Designing a minibinder against a DUF956 protein from Weissella

A loop phenylalanine, followed directly by two tyrosines, marks one side of the binding site on our target, a DUF956 family protein from Weissella. The starting 86-residue minibinder rests a helix against it and reaches across neighbouring strands. Every structure and binding effect described here is predicted by computation, and none has been measured.

Target sequence: MIMAQALNSKILLSGNANAMMSPVNIQQGKMYYGDRGMEFRANTRGGYIQIPWKSVKSVSMEIILKFYYRGFFVTTTDGKTFEFVGGKAKQAVNVFRDHLKPEQIMRRKGVMERKRK

Starting binder: SSSSDDVITYLGDGIFLDSNGNEIKDYKGFGASSARLAGKPVLLSDKDLAASSDDSPEEIAAKKKKIRKYLKSEGVSEAVLKDIDD

Computed backbone of the complex, before any changes:
Amino acid sequence: MIMAQALNSKILLSGNANAMMSPVNIQQGKMYYGDRGMEFRANTRGGYIQIPWKSVKSVSMEIILKFYYRGFFVTTTDGKTFEFVGGKAKQAVNVFRDHLKPEQIMRRKGVMERKRK
Amino acid sequence: SSSSDDVITYLGDGIFLDSNGNEIKDYKGFGASSARLAGKPVLLSDKDLAASSDDSPEEIAAKKKKIRKYLKSEGVSEAVLKDIDD
């Protein structure tokens, strides 16, 4: 197995996550947030997703019913969009705020929010 | 021995590598959930982070159960669901 070099030299937060690569390709692993960016590592055969903070165009949180942080989408400066579920997404907002501009940190309106409270 | 492991690495800047470190052109395993991008994004505010429901603990628990069932149907693992609940 060929291993990528670690992105971060200091890990600030980590958690179990699923990377939703496609409807039929869901990778189980862990998300790591650190000094240089975020890194998803699959538990088994899969891969590494290394996203340096400088490669982040935006992150968009998915919050269900105002309280359940399902996860988030990362749009990269090269136009790719990654979907992560879990990864301690609520706590990750604090790491995002330390490394990204406020305009890069978004959320999507939930169905219940658009309809009524 | 040479095995066809699907170790896929993304290094930023749109570069995907196979298990041998070779760039994958047209990586089709990344088909993104564009349907999941529905809805207009807005800035995340401190008010959003502090938001709470008027629901009782029992109503919150019922909503979590419904959400977990839905997420399981999407293929979300139990390890992830446990972390979100904690």

Each round applies three mutations to the running best, so their separate effects can only be inferred. Target residues are always labelled as such; all others belong to the binder.

Round 1 changes Ile8 to Thr, Thr9 to Phe and Ala79 to His, and the prediction is about level with the start. Positions 8 and 9, leading into the first strand, only graze the target before and after. In the fourth helix, His79 keeps alanine's contact with target Asn16 and adds hydrogen bonds, but Gly31 loses its backbone bond to target Met21. The changes may cancel, and the start remains the running best.

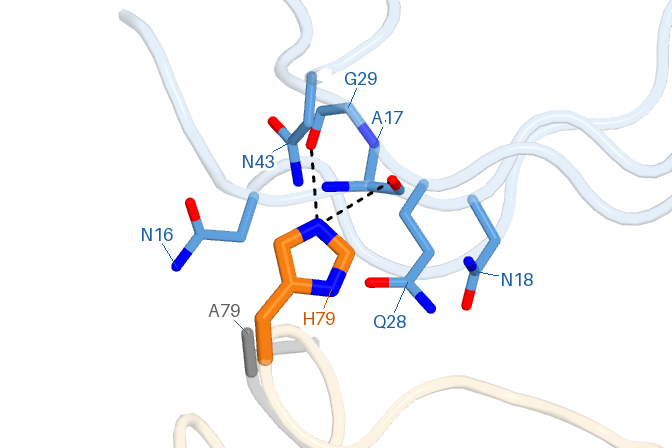
Ala79 to His near target Asn16, Ala17 and Gln28, with the old side chain gray, the new one orange and target residues blue. Here and below, any dashes link polar atoms that lie close in one sampled model; the text counts only contacts that most of the models share.

Round 2 tries Ala32 to Lys, Leu37 to Gln and Ile60 to Leu, with little expected effect. Loop position 32 still has no steady partner, and Leu60 meets target Phe67 as isoleucine did. Gln37 gives up leucine's contacts with target Phe73 and Arg108, perhaps offset by new packing between the third helix and target Met112. Nothing is kept.

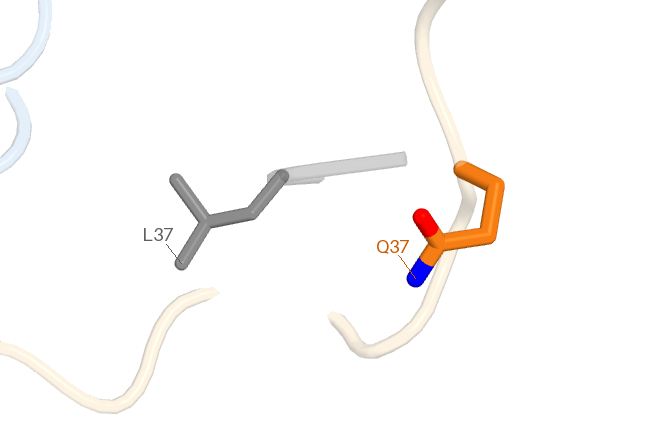
Leu37 to Gln, with the old binder overlaid on the new pose and no target residue near enough to draw.

In round 3, Leu17 to Ile, Ala32 to Pro and Leu49 to Ala come out ahead in the prediction. Ile17, on the second strand, finds target Ile2 where leucine had no partner. Pro32 newly packs against target Phe73 and Thr81, and its rigid, nonpolar ring plausibly suits that surface. Ala49, in the second helix, trades packing on target Val93 for a backbone hydrogen bond to target Tyr69. This becomes the running best.

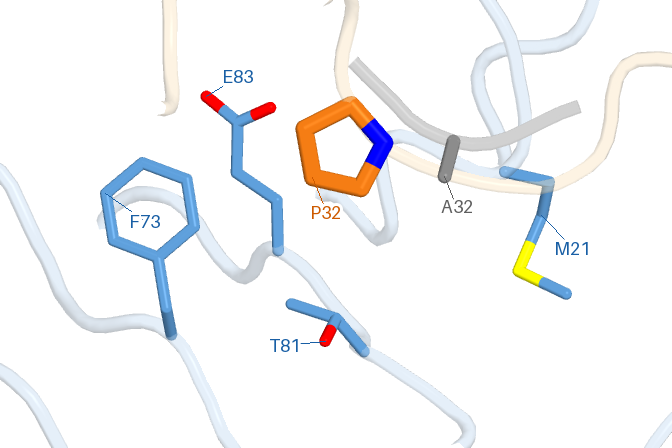
Ala32 to Pro beside target Met21, Phe73, Thr81 and Glu83.

Round 4 brings Asp6 to Pro, Ala49 to Asp and Ala51 to Gly, which are expected to hurt. Position 6 stays peripheral. Asp49 loses the bond to target Tyr69, while Gly51 lacks the methyl group that lay against target Phe67 and Tyr69. Loosening this aromatic patch is a likely cost, and the set is dropped.

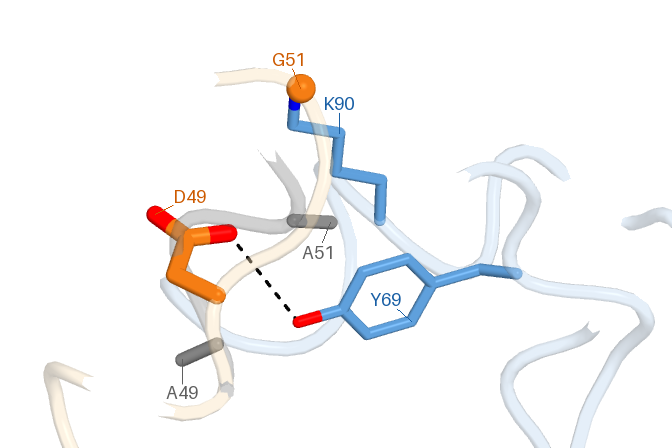
Ala51 to Gly and Ala49 to Asp near target Tyr69 and Lys90, with the old binder overlaid on the new pose.

With Tyr27 to Phe, Lys63 to Tyr and Val80 to Phe, round 5 falls far behind in the prediction. Phe27 has no hydroxyl and loses the hydrogen bond to target Asn25. Tyr63 keeps lysine's partners, target Leu65 and Phe67. In the fourth helix, Phe80 holds target Val85 but leaves target Asn16 and Ala17 for target Gly86, suggesting the ring fits poorly in valine's place. None is retained.

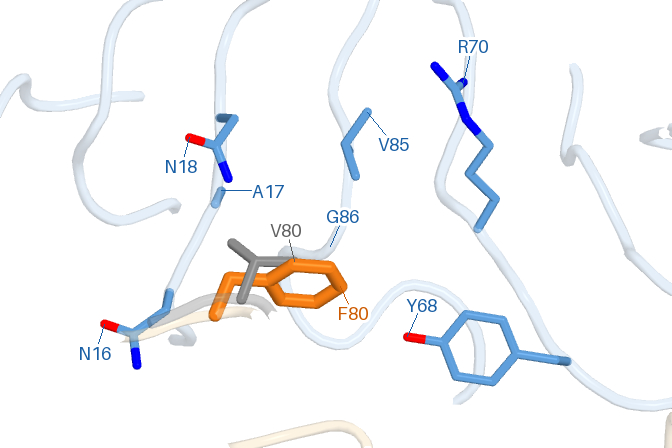
Val80 to Phe among target Asn16, Ala17, Val85 and Gly86.

Round 6, Arg36 to Leu, Leu37 to Lys and Lys66 to Phe, is expected to hurt. Arg36 formed salt bridges with target Glu62 and Glu83, whereas leucine makes no lasting contact. Lys37 lets go of target Phe73 and Arg108, and position 66 switches from target Met112 to target Leu65. Since losing Leu37 was tolerated in round 2, the arginine is the stronger suspect. The running best stands.

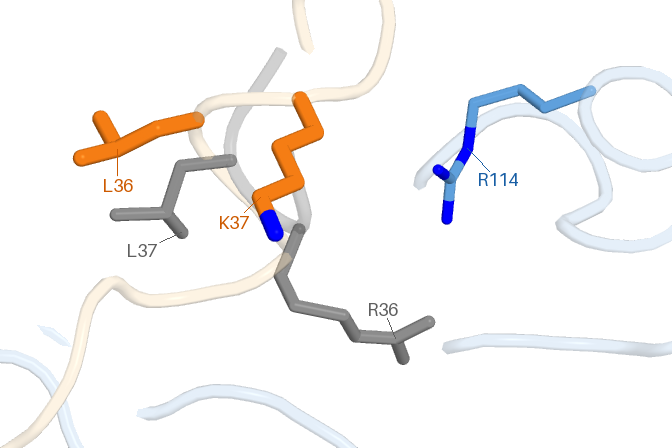
Arg36 to Leu and Leu37 to Lys near target Arg114, with the old binder overlaid on the new pose.

Round 7 combines Val7 to Asp, Gly39 to Ser and Val42 to Tyr, and is expected to help. In the first helix, position 7 moves from target Gly46 to target Arg45, a reasonable neighbour for an acid, though no salt bridge appears. Ser39 keeps glycine's backbone bond to target Arg108 and adds packing and a hydrogen bond at target Lys109, possibly securing the loop. Tyr42 preserves valine's hold on target Arg107. All three carry forward.

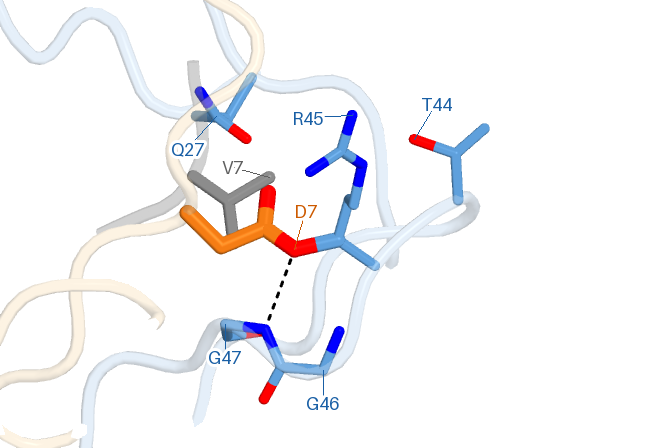
Val7 to Asp beside target Arg45, Gly46 and Gly47.

Gly31 to Pro, Ala38 to Lys and Ser53 to Thr put round 8 ahead in the prediction. Proline has no amide hydrogen, and the backbone bond from position 31 to target Met21 disappears, though a stiffer loop might compensate. Lys38, like alanine, only brushes target Arg114. Thr53, a methyl larger than serine, now packs on target Phe67. Elsewhere, Thr9 and Gly21 gain hydrogen bonds to the backbone of target Tyr48 and Ile2, respectively. This is the new running best.

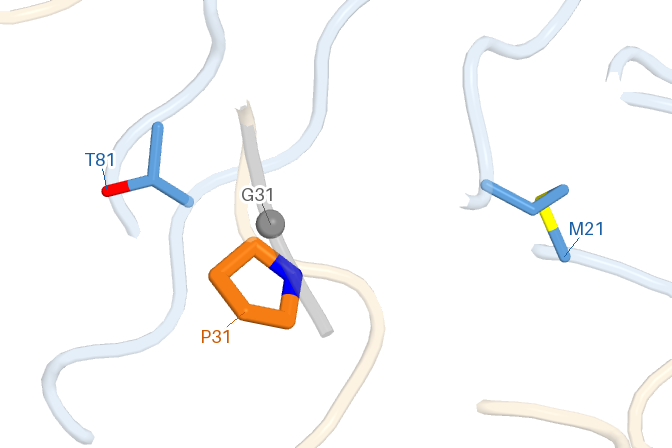
Gly31 to Pro next to target Met21 and Thr81.

Round 9 makes Tyr10 to Glu, Leu43 to Asn and Thr53 to Leu, and is expected to hurt badly. Tyr10 paired its backbone with target Tyr48 and Gln50, lay against target Ile49, Ile51, Thr76 and Phe82, and hydrogen-bonded to target Asp78. Glutamate keeps none of this, probably because a charge suits neither the nonpolar surface nor the nearby acid. Asn43 also loses packing on target Glu103 and Met106, while Leu53 still meets target Phe67. The set is discarded.

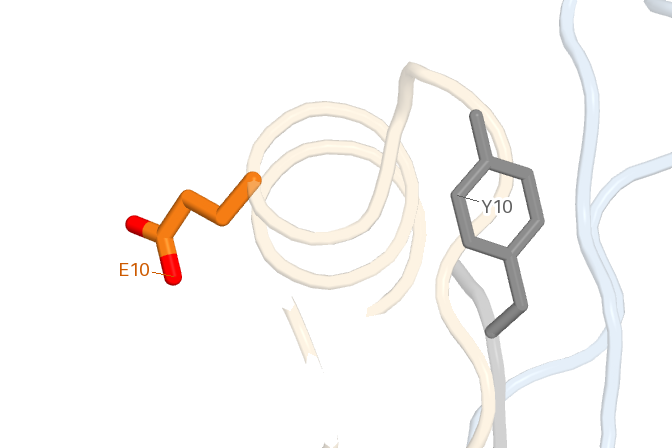
Tyr10 to Glu, with the old binder overlaid on the new pose and no target residue within drawing range.

Round 10 introduces Ser19 to Ala, Phe30 to Trp and Ser34 to Pro, coming out ahead in the prediction. Loop positions 19 and 34 have no steady target contact in either form, although they could affect the binder's shape. Trp30 keeps phenylalanine's partners, target Met21 and Phe82, and extends to target Ile49, so the larger ring may cover this hydrophobic patch more fully. The design becomes the running best.

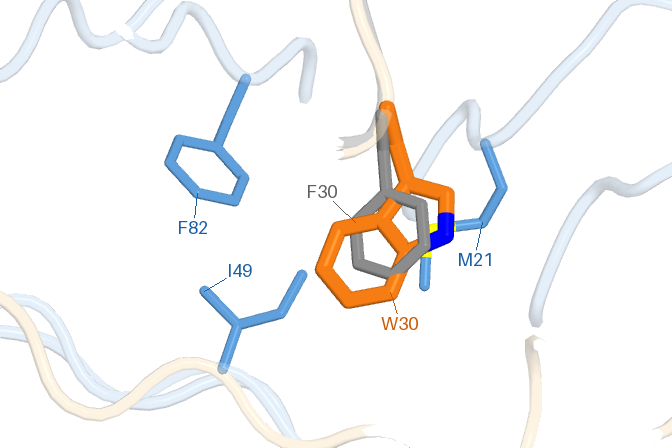
Phe30 to Trp against target Met21, Ile49 and Phe82.

In round 11, Asp7 to Val, Trp30 to Phe and Pro31 to Gly restore three starting residues, which is expected to hurt. Val7 packs on target Arg45, and Gly31 recovers its bond to target Met21. Phe30 picks up target Lys80 and Thr81 but loses target Ile49, and backbone contacts around the first strand rearrange. This supports the three replaced residues as a group, and they stay.

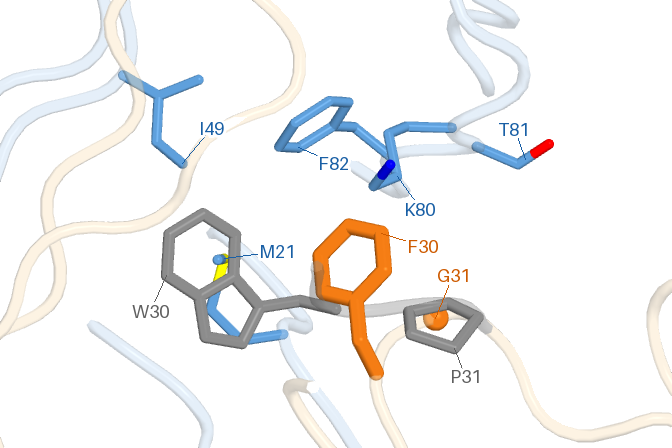
Trp30 to Phe and Pro31 to Gly near target Met21, Ile49, Thr81 and Phe82.

Round 12 tests Leu37 to Gln, Leu44 to Tyr and Val80 to Ile, and comes out far behind in the prediction. Gln37 again leaves target Phe73, and Ile80 exchanges target Val85 for target Gly86. In the loop before the second helix, Tyr44 retains leucine's contacts with target Val93, Ile105, Met106 and Arg107 and adds target Met61, Tyr69 and Arg97. The contacts do not readily explain so large a drop. Nothing carries forward.

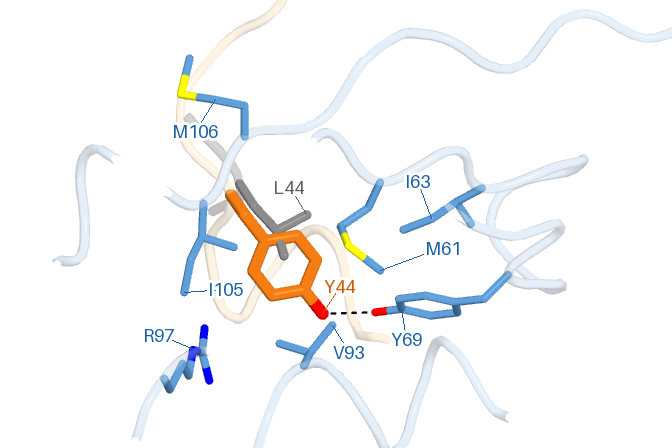
Leu44 to Tyr among target Met61, Tyr69, Val93 and Ile105.

For round 13, Phe16 to Asn, Leu44 to Tyr and Asp83 to Gly, the prediction is again far behind. Asn16 loses the ring's packing on target Lys80, and Gly83 gives up a faint contact with target Asn16. Tyr44 once more hydrogen-bonds to target Tyr69, while Ala49 and Ala50 lose their backbone bonds to the target. Tyrosine may crowd this pocket, though it is never tested alone. The running best holds.

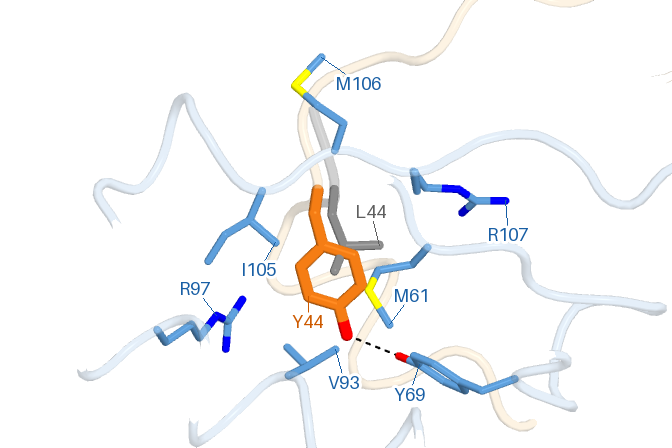
Leu44 to Tyr beside target Tyr69, Val93, Arg97 and Ile105.

Round 14 changes Asn22 to Tyr, Asp46 to Glu and Ile60 to Val, and comes out roughly even in the prediction. Tyr22 gains packing on target Met1, while the shorter Val60 mostly withdraws from target Phe67. Glu46 keeps the salt bridge to target Arg97, suggesting either acid serves. The mutations are not adopted.

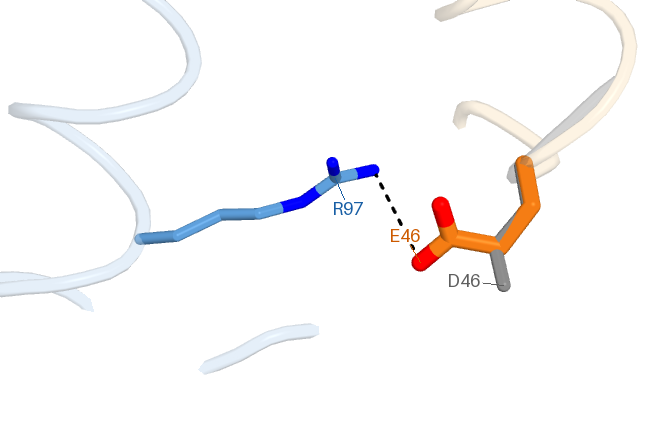
Asp46 to Glu facing target Arg97.

Gly21 to Ile, Ser39 to Asp and Val80 to Glu, in round 15, are expected to hurt greatly. The pose shifts, and Ile21 replaces glycine's backbone bond to target Ile2 with packing around target Met21 and Tyr48. Asp39 loses target Lys109 and Arg114. Glu80 keeps target Asn16 but leaves target Ala17 and Val85, nonpolar neighbours that presumably disfavour a charge. These too are dropped.

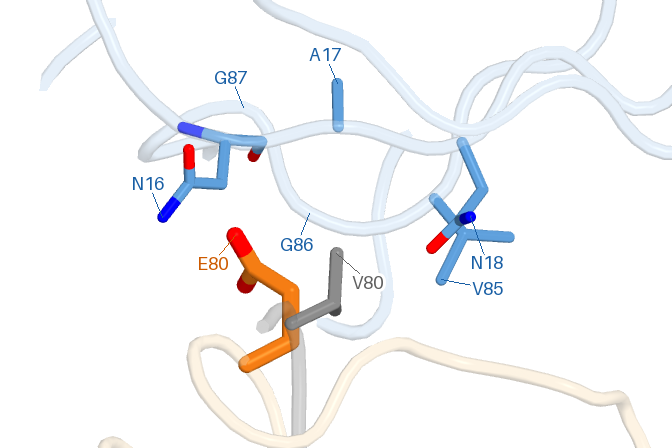
Val80 to Glu near target Asn16, Ala17 and Val85.

Round 16 applies Trp30 to Gln, Leu44 to Arg and Ala50 to Arg, landing far behind in the prediction. Gln30 touches only target Met21. Arg44 abandons leucine's pocket and its backbone bond to target Ile105, placing a positive charge near target Arg107. Arg50 loses the backbone bond to target Lys90, and the Asp46 salt bridge breaks. Polar replacements at two hydrophobic sites probably account for much of the loss, and none is kept.

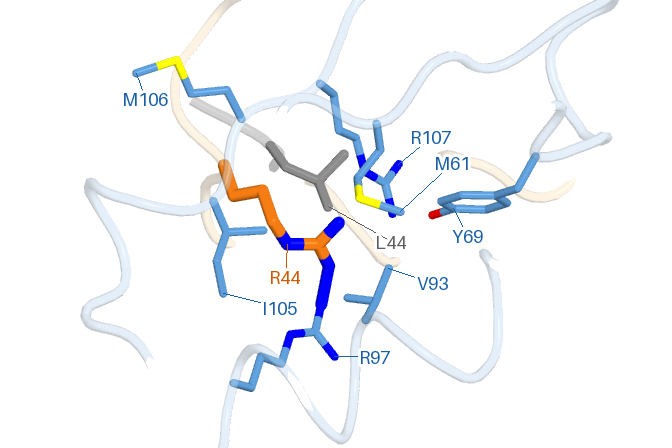
Leu44 to Arg with target Val93, Arg97, Ile105 and Arg107.

The overall best is the round 10 design, which also carries the mutations from rounds 3, 7 and 8. It comes out far ahead of the start in the prediction, with a confidently modelled interface.

Final binder: SSSSDDDITYLGDGIFIDANGNEIKDYKGWPPSPARLKSKPYLLSDKDAAASTDDSPEEIAAKKKKIRKYLKSEGVSEAVLKDIDD

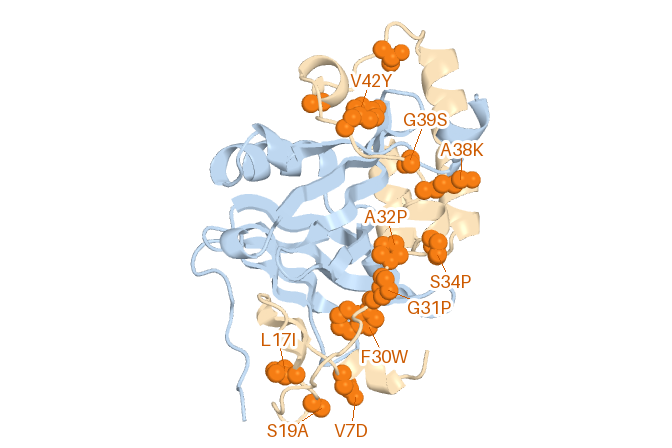
The final complex, with the target pale blue, the binder pale orange and side chains that differ from the start as orange spheres.

The predictions favor aromatic residues on the target's nonpolar strand surface: Tyr10, pairing with the strand and bonding to target Asp78, and Trp30, spanning target Met21, Ile49 and Phe82. They favor prolines at 31 and 32, a small hydrogen-bonding Ser39, and alanines at 49 and 51 by target Tyr69. Leu44 and Val80 appear to need nonpolar side chains of just that size, since every set replacing either falls far behind. Complementary charges accompany the best design: Arg36 for target Glu83, an acid at 46 for target Arg97, and Asp48 for target Arg107. The predictions argue against polar or charged residues at the hydrophobic anchors, bulk at 21, 44 or 80, and assuming that more contacts mean a better design.